# Fitting a nanobody to a Pseudomonas carrier domain

A methionine stands on a helix of this target, a Pseudomonas carrier domain-containing protein, with a serine and an aspartate just before it and valines beyond. The starting nanobody covers this site with its CDR loops and framework.

Target sequence: MGLSVVEISVEAKVAYILSEYLGVSCKLESCLRIVEDLNVDSMGVVEIVVLIGEEFDIEVPPDQVARWRSVMDIINTVQDVLRR

Starting nanobody: QVQLQESGGGLVQAGGSLRLSCAASGRTDSINDMGWFRKAPGKEREFVAAIYWSDGSTYYADSVKGRFAFSRDNAKNTVYLQMNSLKPEDTAVYYCVAASPTKDPGGRPPFSFYWGQGTQVTVSS

Here is the predicted structure of the unmutated complex.
């Protein structure tokens, strides 16, 4: 199991999950804000947490979720948990 | 700071009904929105329904629209999911979730989430 392959694919997998959730076909830049730019509501964030946790087989840390503002924050959370 | 407990699950025949409850305790004054998710064997956990405190509006996954009704009882800090016309594909563990805004200058809250332990619903054909 190559860690570099996992790290490379984290950004792509997160972007894919978000694009599928949002129903968009365009590339999602990591700087986009989850609520302000993507119009995700509170239950939408919950759904994203669930989808991310199941895709990567991780427990998404609630204290990090409470600070999520952008797509990059989601990517960083996944990378951080996988490095542990 | 919020604890949630689901109840009301069980075994029911297809076409039947169940009413799930989710009782909230702790800092319940901080709850902004609540929802139901479900996890079926071999499937990913999925959104079922949401209720928003601000205007009482409810939203449903397409697969349950017209069959499920989400409601709240403010006096008891309890929400309900009335499930009618149940199908075998509704078989799952059902989880309630509460969203509480973290304080955020400018009124755009990041969210804290609290989950219940789940209640099993089994719909036999």
């Amino acid at each position: 199991m190559g860690l570099s392959v996992v790290e490379i694919s984290v950004e792509a997998k997160v972007a894919y999950i978000l694009s599928e959730y949002l129903g968009v076909s365009c590339k999602l830049e990591s700087c986009l804000r989850i609520v302000e730019d993507l119009n995700v509501d509170s239950m939408g964030v919950v759904e994203i947490v669930v989808l991310i946790g199941e895709e990567f087989d991780i427990e998404v840390p609630p204290d990090q979720v409470a600070r999520w503002r952008s797509v990059m924050d989601i990517i960083n959370t996944v990378q951080d948990v996988l490095r542990r | 700071q919020v604890q949630l407990q689901e109840s009301g699950g069980g075994l029911v025949q297809a076409g039947g009904s169940l009413r799930l409850s989710c009782a909230a305790s702790g800092r319940t004054d901080s709850i902004n929105d609540m929802g139901w998710f479900r996890k079926a064997p071999g499937k990913e956990r999925e959104f079922v329904a949401a209720i928003y405190w601000s205007d009482g509006s409810t939203y449903y996954a397409d697969s349950v629209k017209g069959r499920f009704a989400f409601s709240r009882d403010n006096a008891k800090n309890t929400v309900y999911l009335q499930m009618n016309s149940l199908k075998p594909e509704d078989t799952a563990v059902y989880y309630c979730v509460a969203a509480s805004p973290t304080k955020d200058p400018g009124g755009r809250p990041p969210f804290s989430f609290y989950w219940g332990q789940g209640t099993q619903v089994t719909v036999s054909s």

Numbering is sequential along each chain, not an antibody scheme. All structures and binding changes here are computed, with nothing measured in the lab. Each variant is built on, and compared with, the best design so far, called the working design. Substituted residues are the binder's, and the partners they touch are the target's.

## The surface around target M43

Q: D33 in CDR1 hydrogen-bonds to target S42, G35 grazes M43, and V97 in CDR3 packs against M43 and V46. Does D33Q/G35A/V97Y enhance predicted affinity?

A: No, it is greatly diminished, and no reliable pose emerges. Tyrosine may crowd the space valine fills, though the substitutions cannot be judged separately.

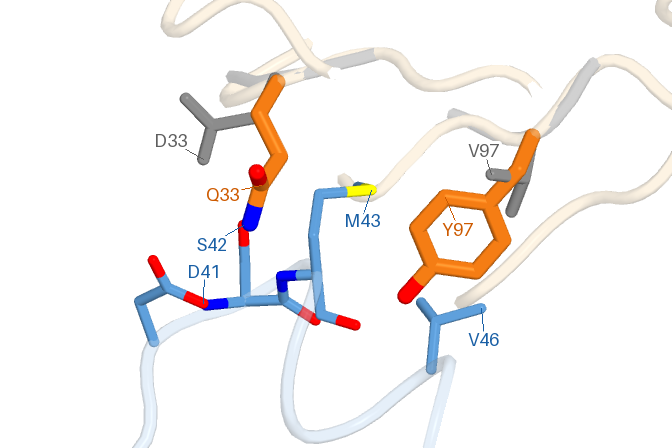
V97Y and D33Q overlaid on the earlier pose near D41, S42, M43 and V46, with old side chains gray, new ones orange and target residues blue. These views use one predicted model apiece and draw its polar contacts as dashes; the text counts only contacts that most of the models share.

Q: D33K/V97P/D104S changes the same S42 partner and packing valine, plus a CDR3 aspartate salt-bridged to target R69. Would you order it?

A: Predicted binding drops sharply, with no settled pose. Serine cannot keep the salt bridge, and proline may distort the strand beneath CDR3.

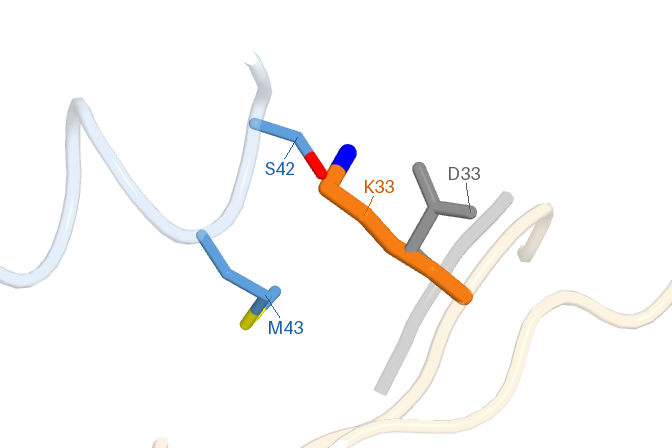
D33K overlaid on the earlier pose beside target S42 and M43.

Q: M34 brushes target M43, V97 rests on M43 and V46, and A99 skims S42 and M43. Does M34W/V97F/A99V leave modelled binding better or worse?

A: Far worse, and the binder's placement is uncertain. Every side chain grows, perhaps beyond the room available around M43.

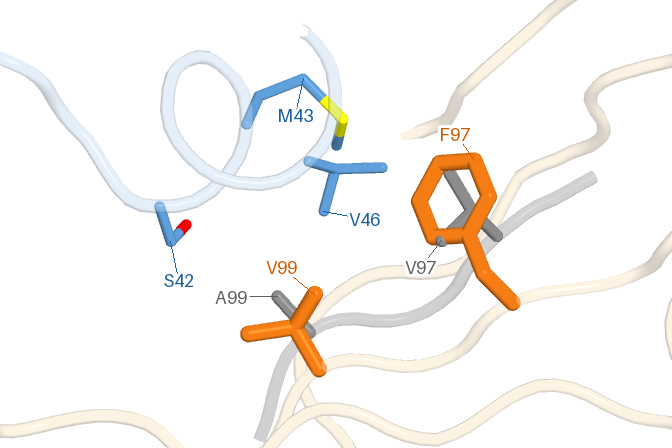
V97F and A99V near target S42, M43 and V46.

## CDR2, CDR3 and the target's valines

Q: D33 bonds to target S42. Y52 in CDR2 bonds to D41 and packs on D41 and M43, while F113 in CDR3 covers S42, V45, V46 and V65. Is D33N/Y52W/F113N predicted to enhance affinity?

A: No, it falls steeply, without a dependable pose. Tryptophan lacks tyrosine's hydroxyl, and polar asparagine is probably a poor cover for valines.

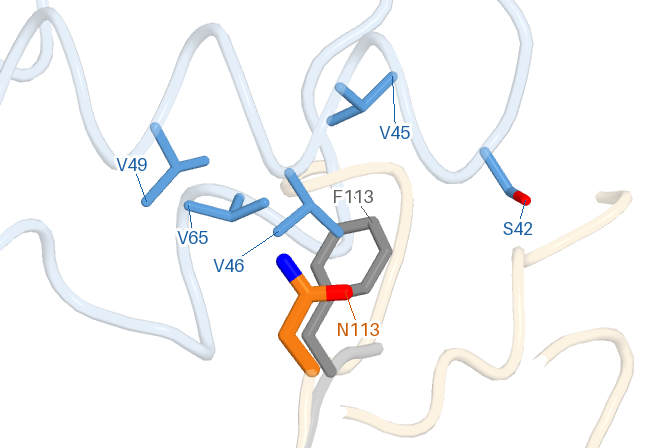
F113N overlaid on the earlier pose near target V45, V46 and V65.

Q: G35, A50 and V97 all meet target M43, and F113 lies across the valines. Is G35R/A50Y/V97M/F113A worth ordering?

A: Computed binding is much worse, and no arrangement is convincing. The variant plausibly overfills the space around M43 while uncovering the valines.

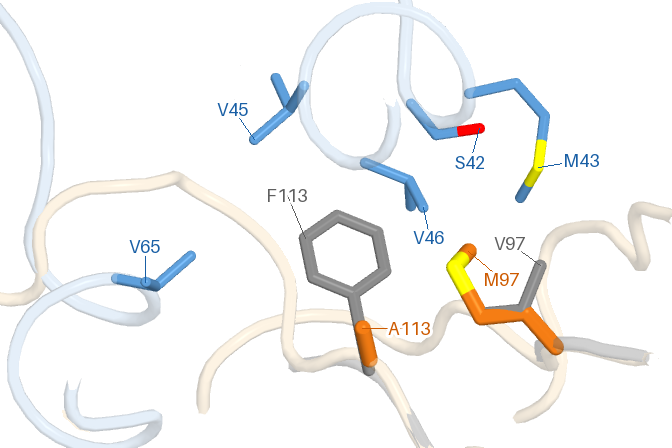
F113A and V97M overlaid on the earlier pose near target M43, V45 and V46.

Q: D33 bonds to target S42, V97 contacts M43 and V46, and F111 in CDR3 leans on S42 and V45. Where does D33P/V97P/F111L leave predicted binding?

A: Far lower, with the pose unresolved. Proline restricts the backbone and has no polar side chain to offer S42, either of which could matter.

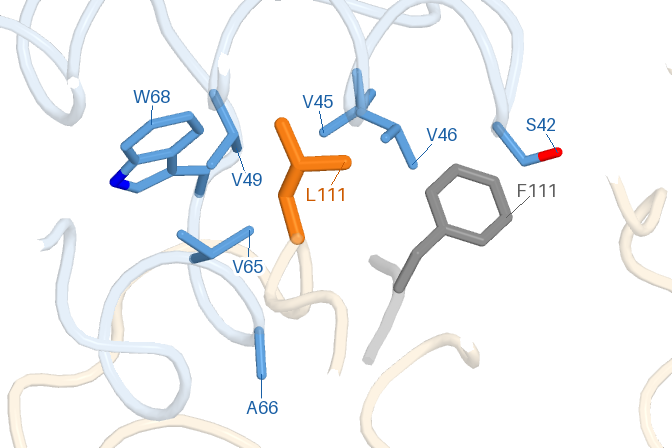
F111L overlaid on the earlier pose near target S42, V45 and V65.

Q: G35 lightly touches target M43, Y52 holds D41 and M43, and P110 in CDR3 packs against R69. Does G35I/Y52W/P110H raise expected affinity?

A: No, it is much diminished, and the docking is unreliable. Isoleucine and tryptophan both add bulk near M43, so crowding is again a possible cause.

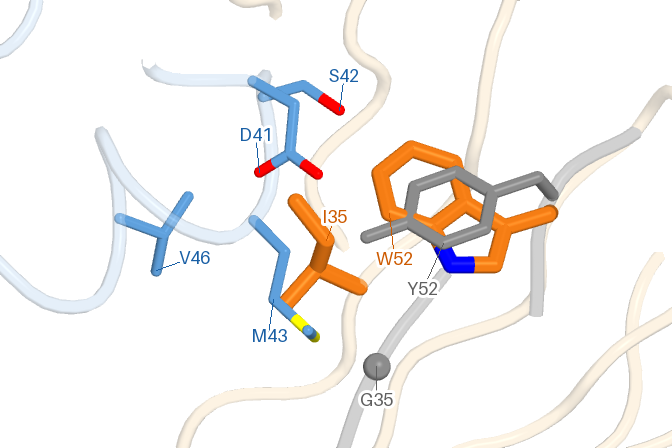
Y52W and G35I near target D41, M43 and V46.

Q: Y52 bonds to target D41, D104 pairs with R69, and F111 packs on S42 and V45. Should Y52W/D104S/F111L be ordered?

A: Predicted binding drops heavily, leaving no trustworthy pose. Removing a hydroxyl and a charge together may cost too much polar anchoring, but no contacts are available to confirm it.

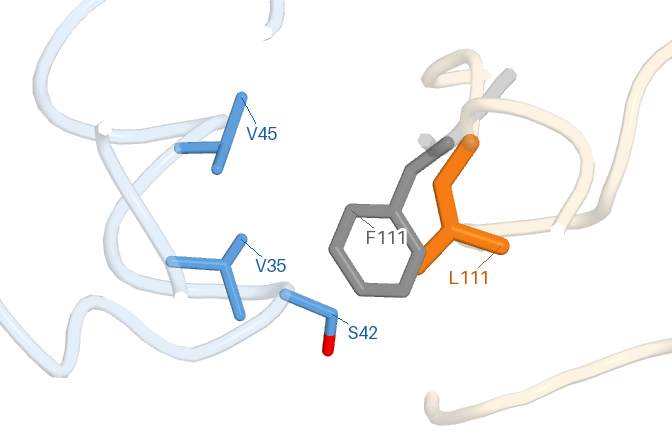
F111L overlaid on the earlier pose near target V35, S42 and V45.

Q: M34 grazes target M43, and K103 has no steady partner. F111 sits on S42 and V45, and F113 on S42, V45, V46 and V65. Does M34V/K103R/F111H/F113I leave modelled binding better or worse?

A: Far better, and this becomes the working design. H111 packs on target V45, V65 and W68 and hydrogen-bonds to the W68 backbone. I113 keeps only V46, and binder D33 gains packing on S42. V34 still just grazes M43, and R103 remains unpartnered.

Histidine offers both a flat ring and polar nitrogens, which seems to suit a spot where valines adjoin an accessible backbone. The smaller isoleucine may make room for it, though neither substitution is tested alone.

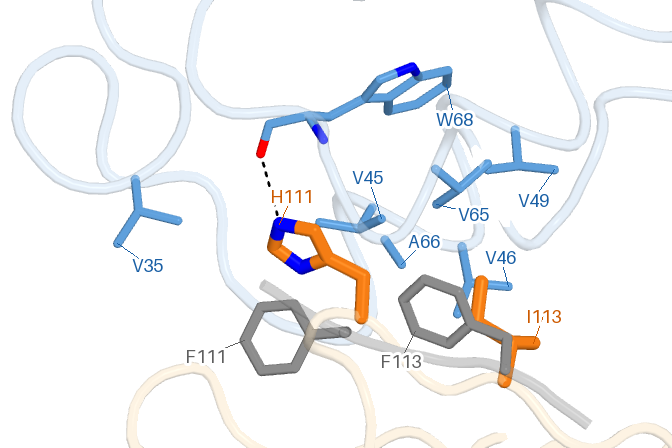
F111H and F113I near target V45, V46, V65 and W68.

Q: A99 now packs on target S42, T102 on V35 and D41, and P110 brushes A66. H111 holds V45, V65 and W68. Does A99V/T102N/P110W/H111T enhance computed affinity?

A: No, it is greatly diminished. V99 adds M43 and W110 packs on A66, but N102 loses its partners and T111 has only a backbone-to-backbone bond with A66. The added packing apparently cannot replace what T102 and the histidine ring supplied.

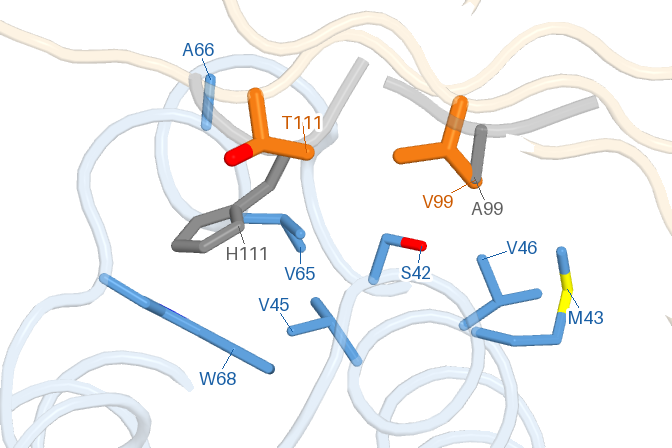
H111T and A99V near target S42, M43, V45, V65 and W68.

Q: G35 and A50 flank target M43, S100 skims S42, and I113 rests on V46. Would you order G35D/A50T/S100G/I113D?

A: Predicted binding is far worse, with no credible pose. Aspartates beside methionine and valine would probably shed water without finding a compensating positive charge.

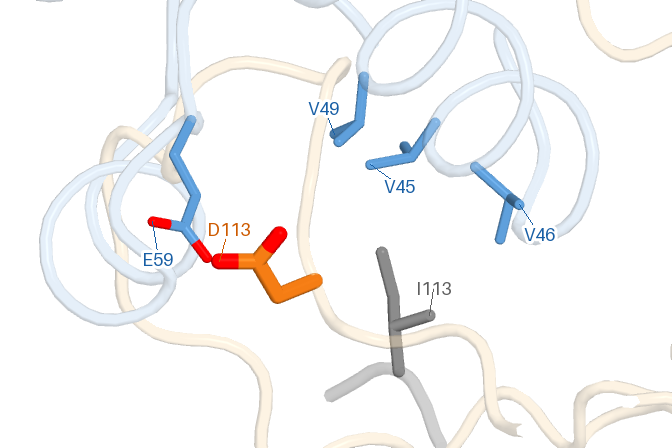
I113D overlaid on the earlier pose near target V45, V46 and V49.

## The rim, from target D41 to R69

Q: N32 in CDR1 and R108 in CDR3 have no steady partners, and P101 barely reaches target S42. Does N32D/P101I/R108Y leave expected binding better or worse?

A: Worse. D32 brushes S42, I101 packs on V35, D41 and S42, and Y108 on R67. Binder P110 also meets R67, and G107 forms a backbone bond to R69. However, binder D33, A50 and Y52 lose packing on S42, M43 and D41 respectively, so gains at the rim may come at the centre's expense.

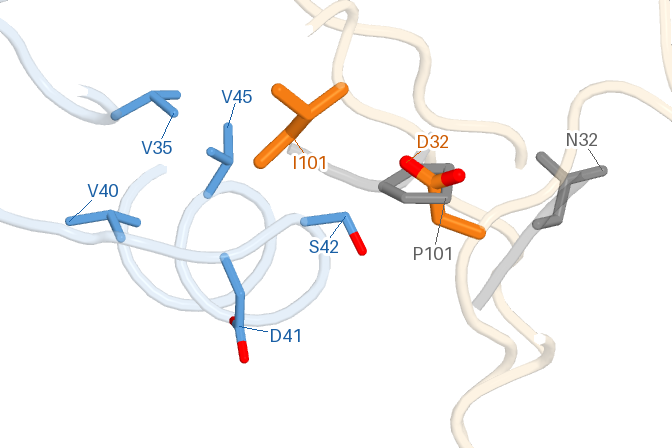
P101I and N32D near target V35, D41 and S42, with the old binder overlaid on the new pose.

Q: D33 bonds to target S42, A50 touches M43, Y52 holds D41 and M43, and H111 engages V45, V65 and W68. Does D33H/A50M/Y52M/H111L improve predicted affinity?

A: No, it declines sharply, and the pose is indeterminate. Methionine and leucine preserve greasy surface but likely forfeit the side-chain hydrogen bonds to D41 and W68.

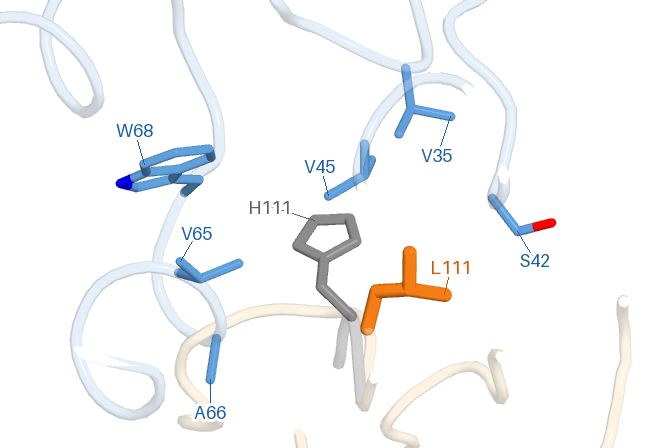
H111L overlaid on the earlier pose near target V45, V65 and W68.

Q: D33 and Y52 bond to target S42 and D41, while G35 and P110 lightly touch M43 and A66. Is D33T/G35R/Y52K/P110R one to order?

A: Modelled binding is much weaker, with no stable placement. Positive charge might seem apt near D41, but arginine at binder position 35 probably presses a long, charged chain against M43.

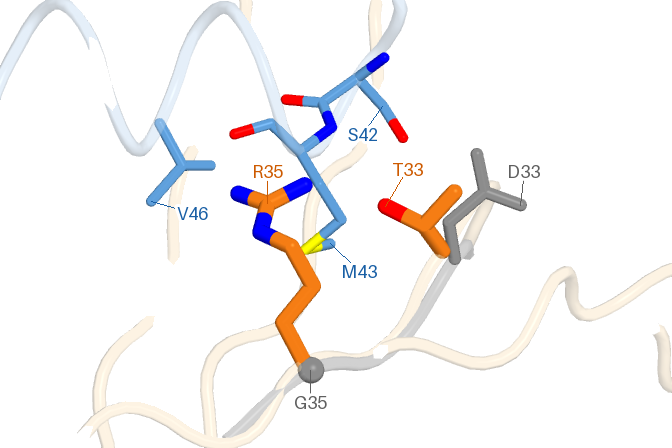
D33T and G35R overlaid on the earlier pose near target S42, M43 and V46.

Q: D33 bonds to target S42, Y52 to D41, and H111 to the W68 backbone. How does D33N/Y52K/H111F leave predicted binding?

A: Far worse. N33 packs on S42 and M43 without its hydrogen bond, although binder N32 gains one to S42. K52 finds no steady partner. F111 packs on S42, V45 and V65 but loses W68, suggesting that a ring alone does not do histidine's job.

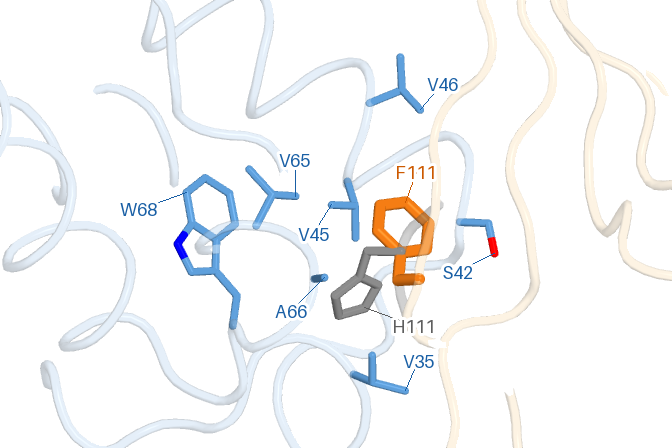
H111F near target S42, V45, V65 and W68.

Q: P101 skims target S42, R108 is unpartnered, and P110 grazes A66. Does P101I/R108Y/P110V enhance computed affinity?

A: Yes, enhanced, and the variant becomes the working design. I101 packs on V35, D41 and S42, Y108 lies against R69, and V110 still only grazes A66. Binder D33 trades packing on S42 for packing and a backbone bond with M43, and comes near the like-charged D41. Binder Y52 loses its packing.

Isoleucine plausibly fills out the rim, while tyrosine suits an arginine neighbor better than another positive charge does. Yet both also appear in the variant with N32D, so context matters, and the slight contact of V110 does not explain the difference.

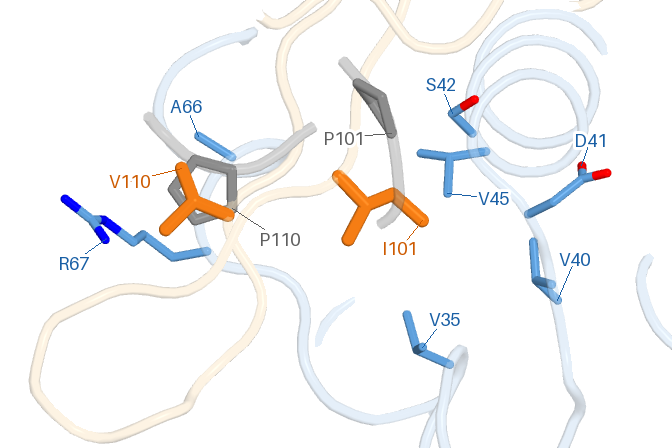
P101I and P110V near target V35, D41, S42 and A66.

Q: N32 brushes target S42, D33 bonds to S42 and the M43 backbone close to D41, and G106 has no steady partner. Would you order N32D/D33Q/G106Y?

A: Predicted binding improves, so this is the new working design. D32 packs on S42, and Q33 hydrogen-bonds to both D41 and S42 while packing on M43. Framework F37 also gains M43, but Y106 finds no partner.

A neutral amide probably turns repulsion from D41 into a hydrogen bond. D33Q and N32D each appear in an earlier losing variant, so any benefit seems to depend on the accompanying residues.

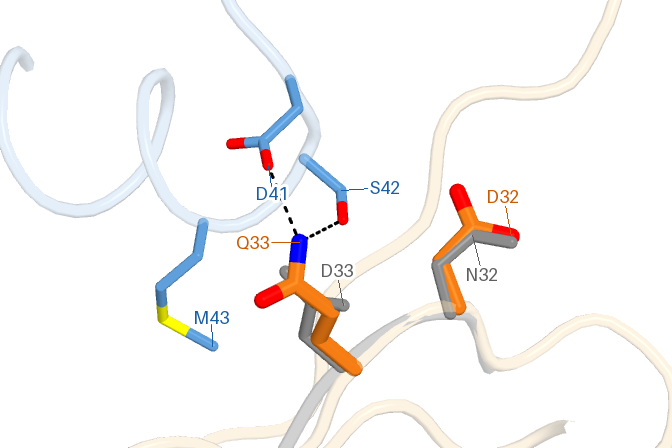
D33Q and N32D beside target D41, S42 and M43.

Q: G35 grazes target M43, A99 packs on S42, D104 now pairs with R67, and P109 rests on V35. Does G35E/A99L/D104M/P109L leave modelled binding better or worse?

A: Far worse, without a well-defined pose. Methionine cannot keep the salt bridge, and glutamate and leucine may crowd M43 and S42.

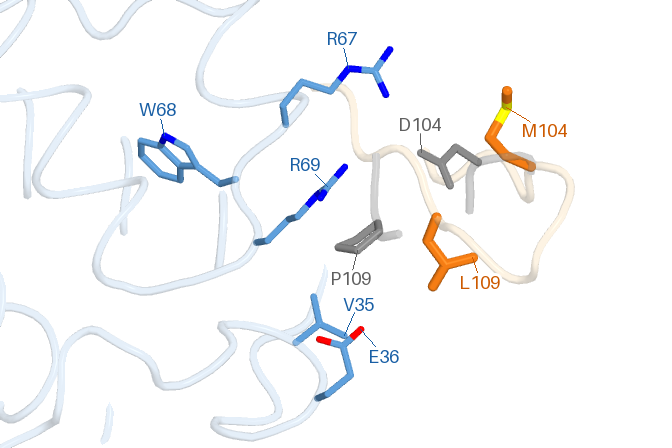
P109L and D104M overlaid on the earlier pose near target V35, E36 and R67.

## What this target wants

The best design carries N32D/D33Q/M34V/P101I/K103R/G106Y/R108Y/P110V/F111H/F113I. It has a confidently modelled interface and is predicted to bind far better than the start.

Final nanobody: QVQLQESGGGLVQAGGSLRLSCAASGRTDSIDQVGWFRKAPGKEREFVAAIYWSDGSTYYADSVKGRFAFSRDNAKNTVYLQMNSLKPEDTAVYYCVAASITRDPYGYPVHSIYWGQGTQVTVSS

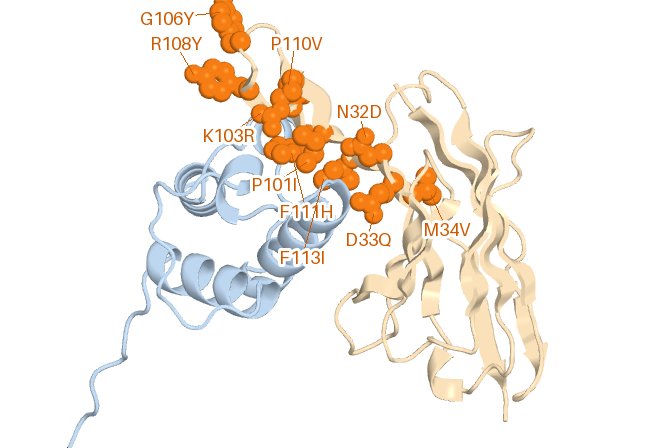
The final complex, with the target pale blue, the binder pale orange and side chains that differ from the start as orange spheres.

The predictions favor a close, nonpolar cover over target M43, V46 and V50, supplied by binder F37, A50, V97, I113 and W115. Beside it, they favor a ring that can hydrogen-bond, H111, against target V45, V65 and the W68 backbone.

At target D41 and S42, the preferred combination is a neutral amide, Q33, with branched I101 reaching toward V35. Around the rim, binder R103 pairs with target E36, D104 pairs with R67, and Y108 lies on R69.

The predictions discourage bulk or charge near M43, proline at binder position 97, and polar side chains at 113. Every variant altering binder G35, A50, Y52, V97, A99 or D104 fares far worse, although Y52 has no steady contact in the final model. Because substitutions always come in groups, these are tendencies of combinations rather than rules for single residues.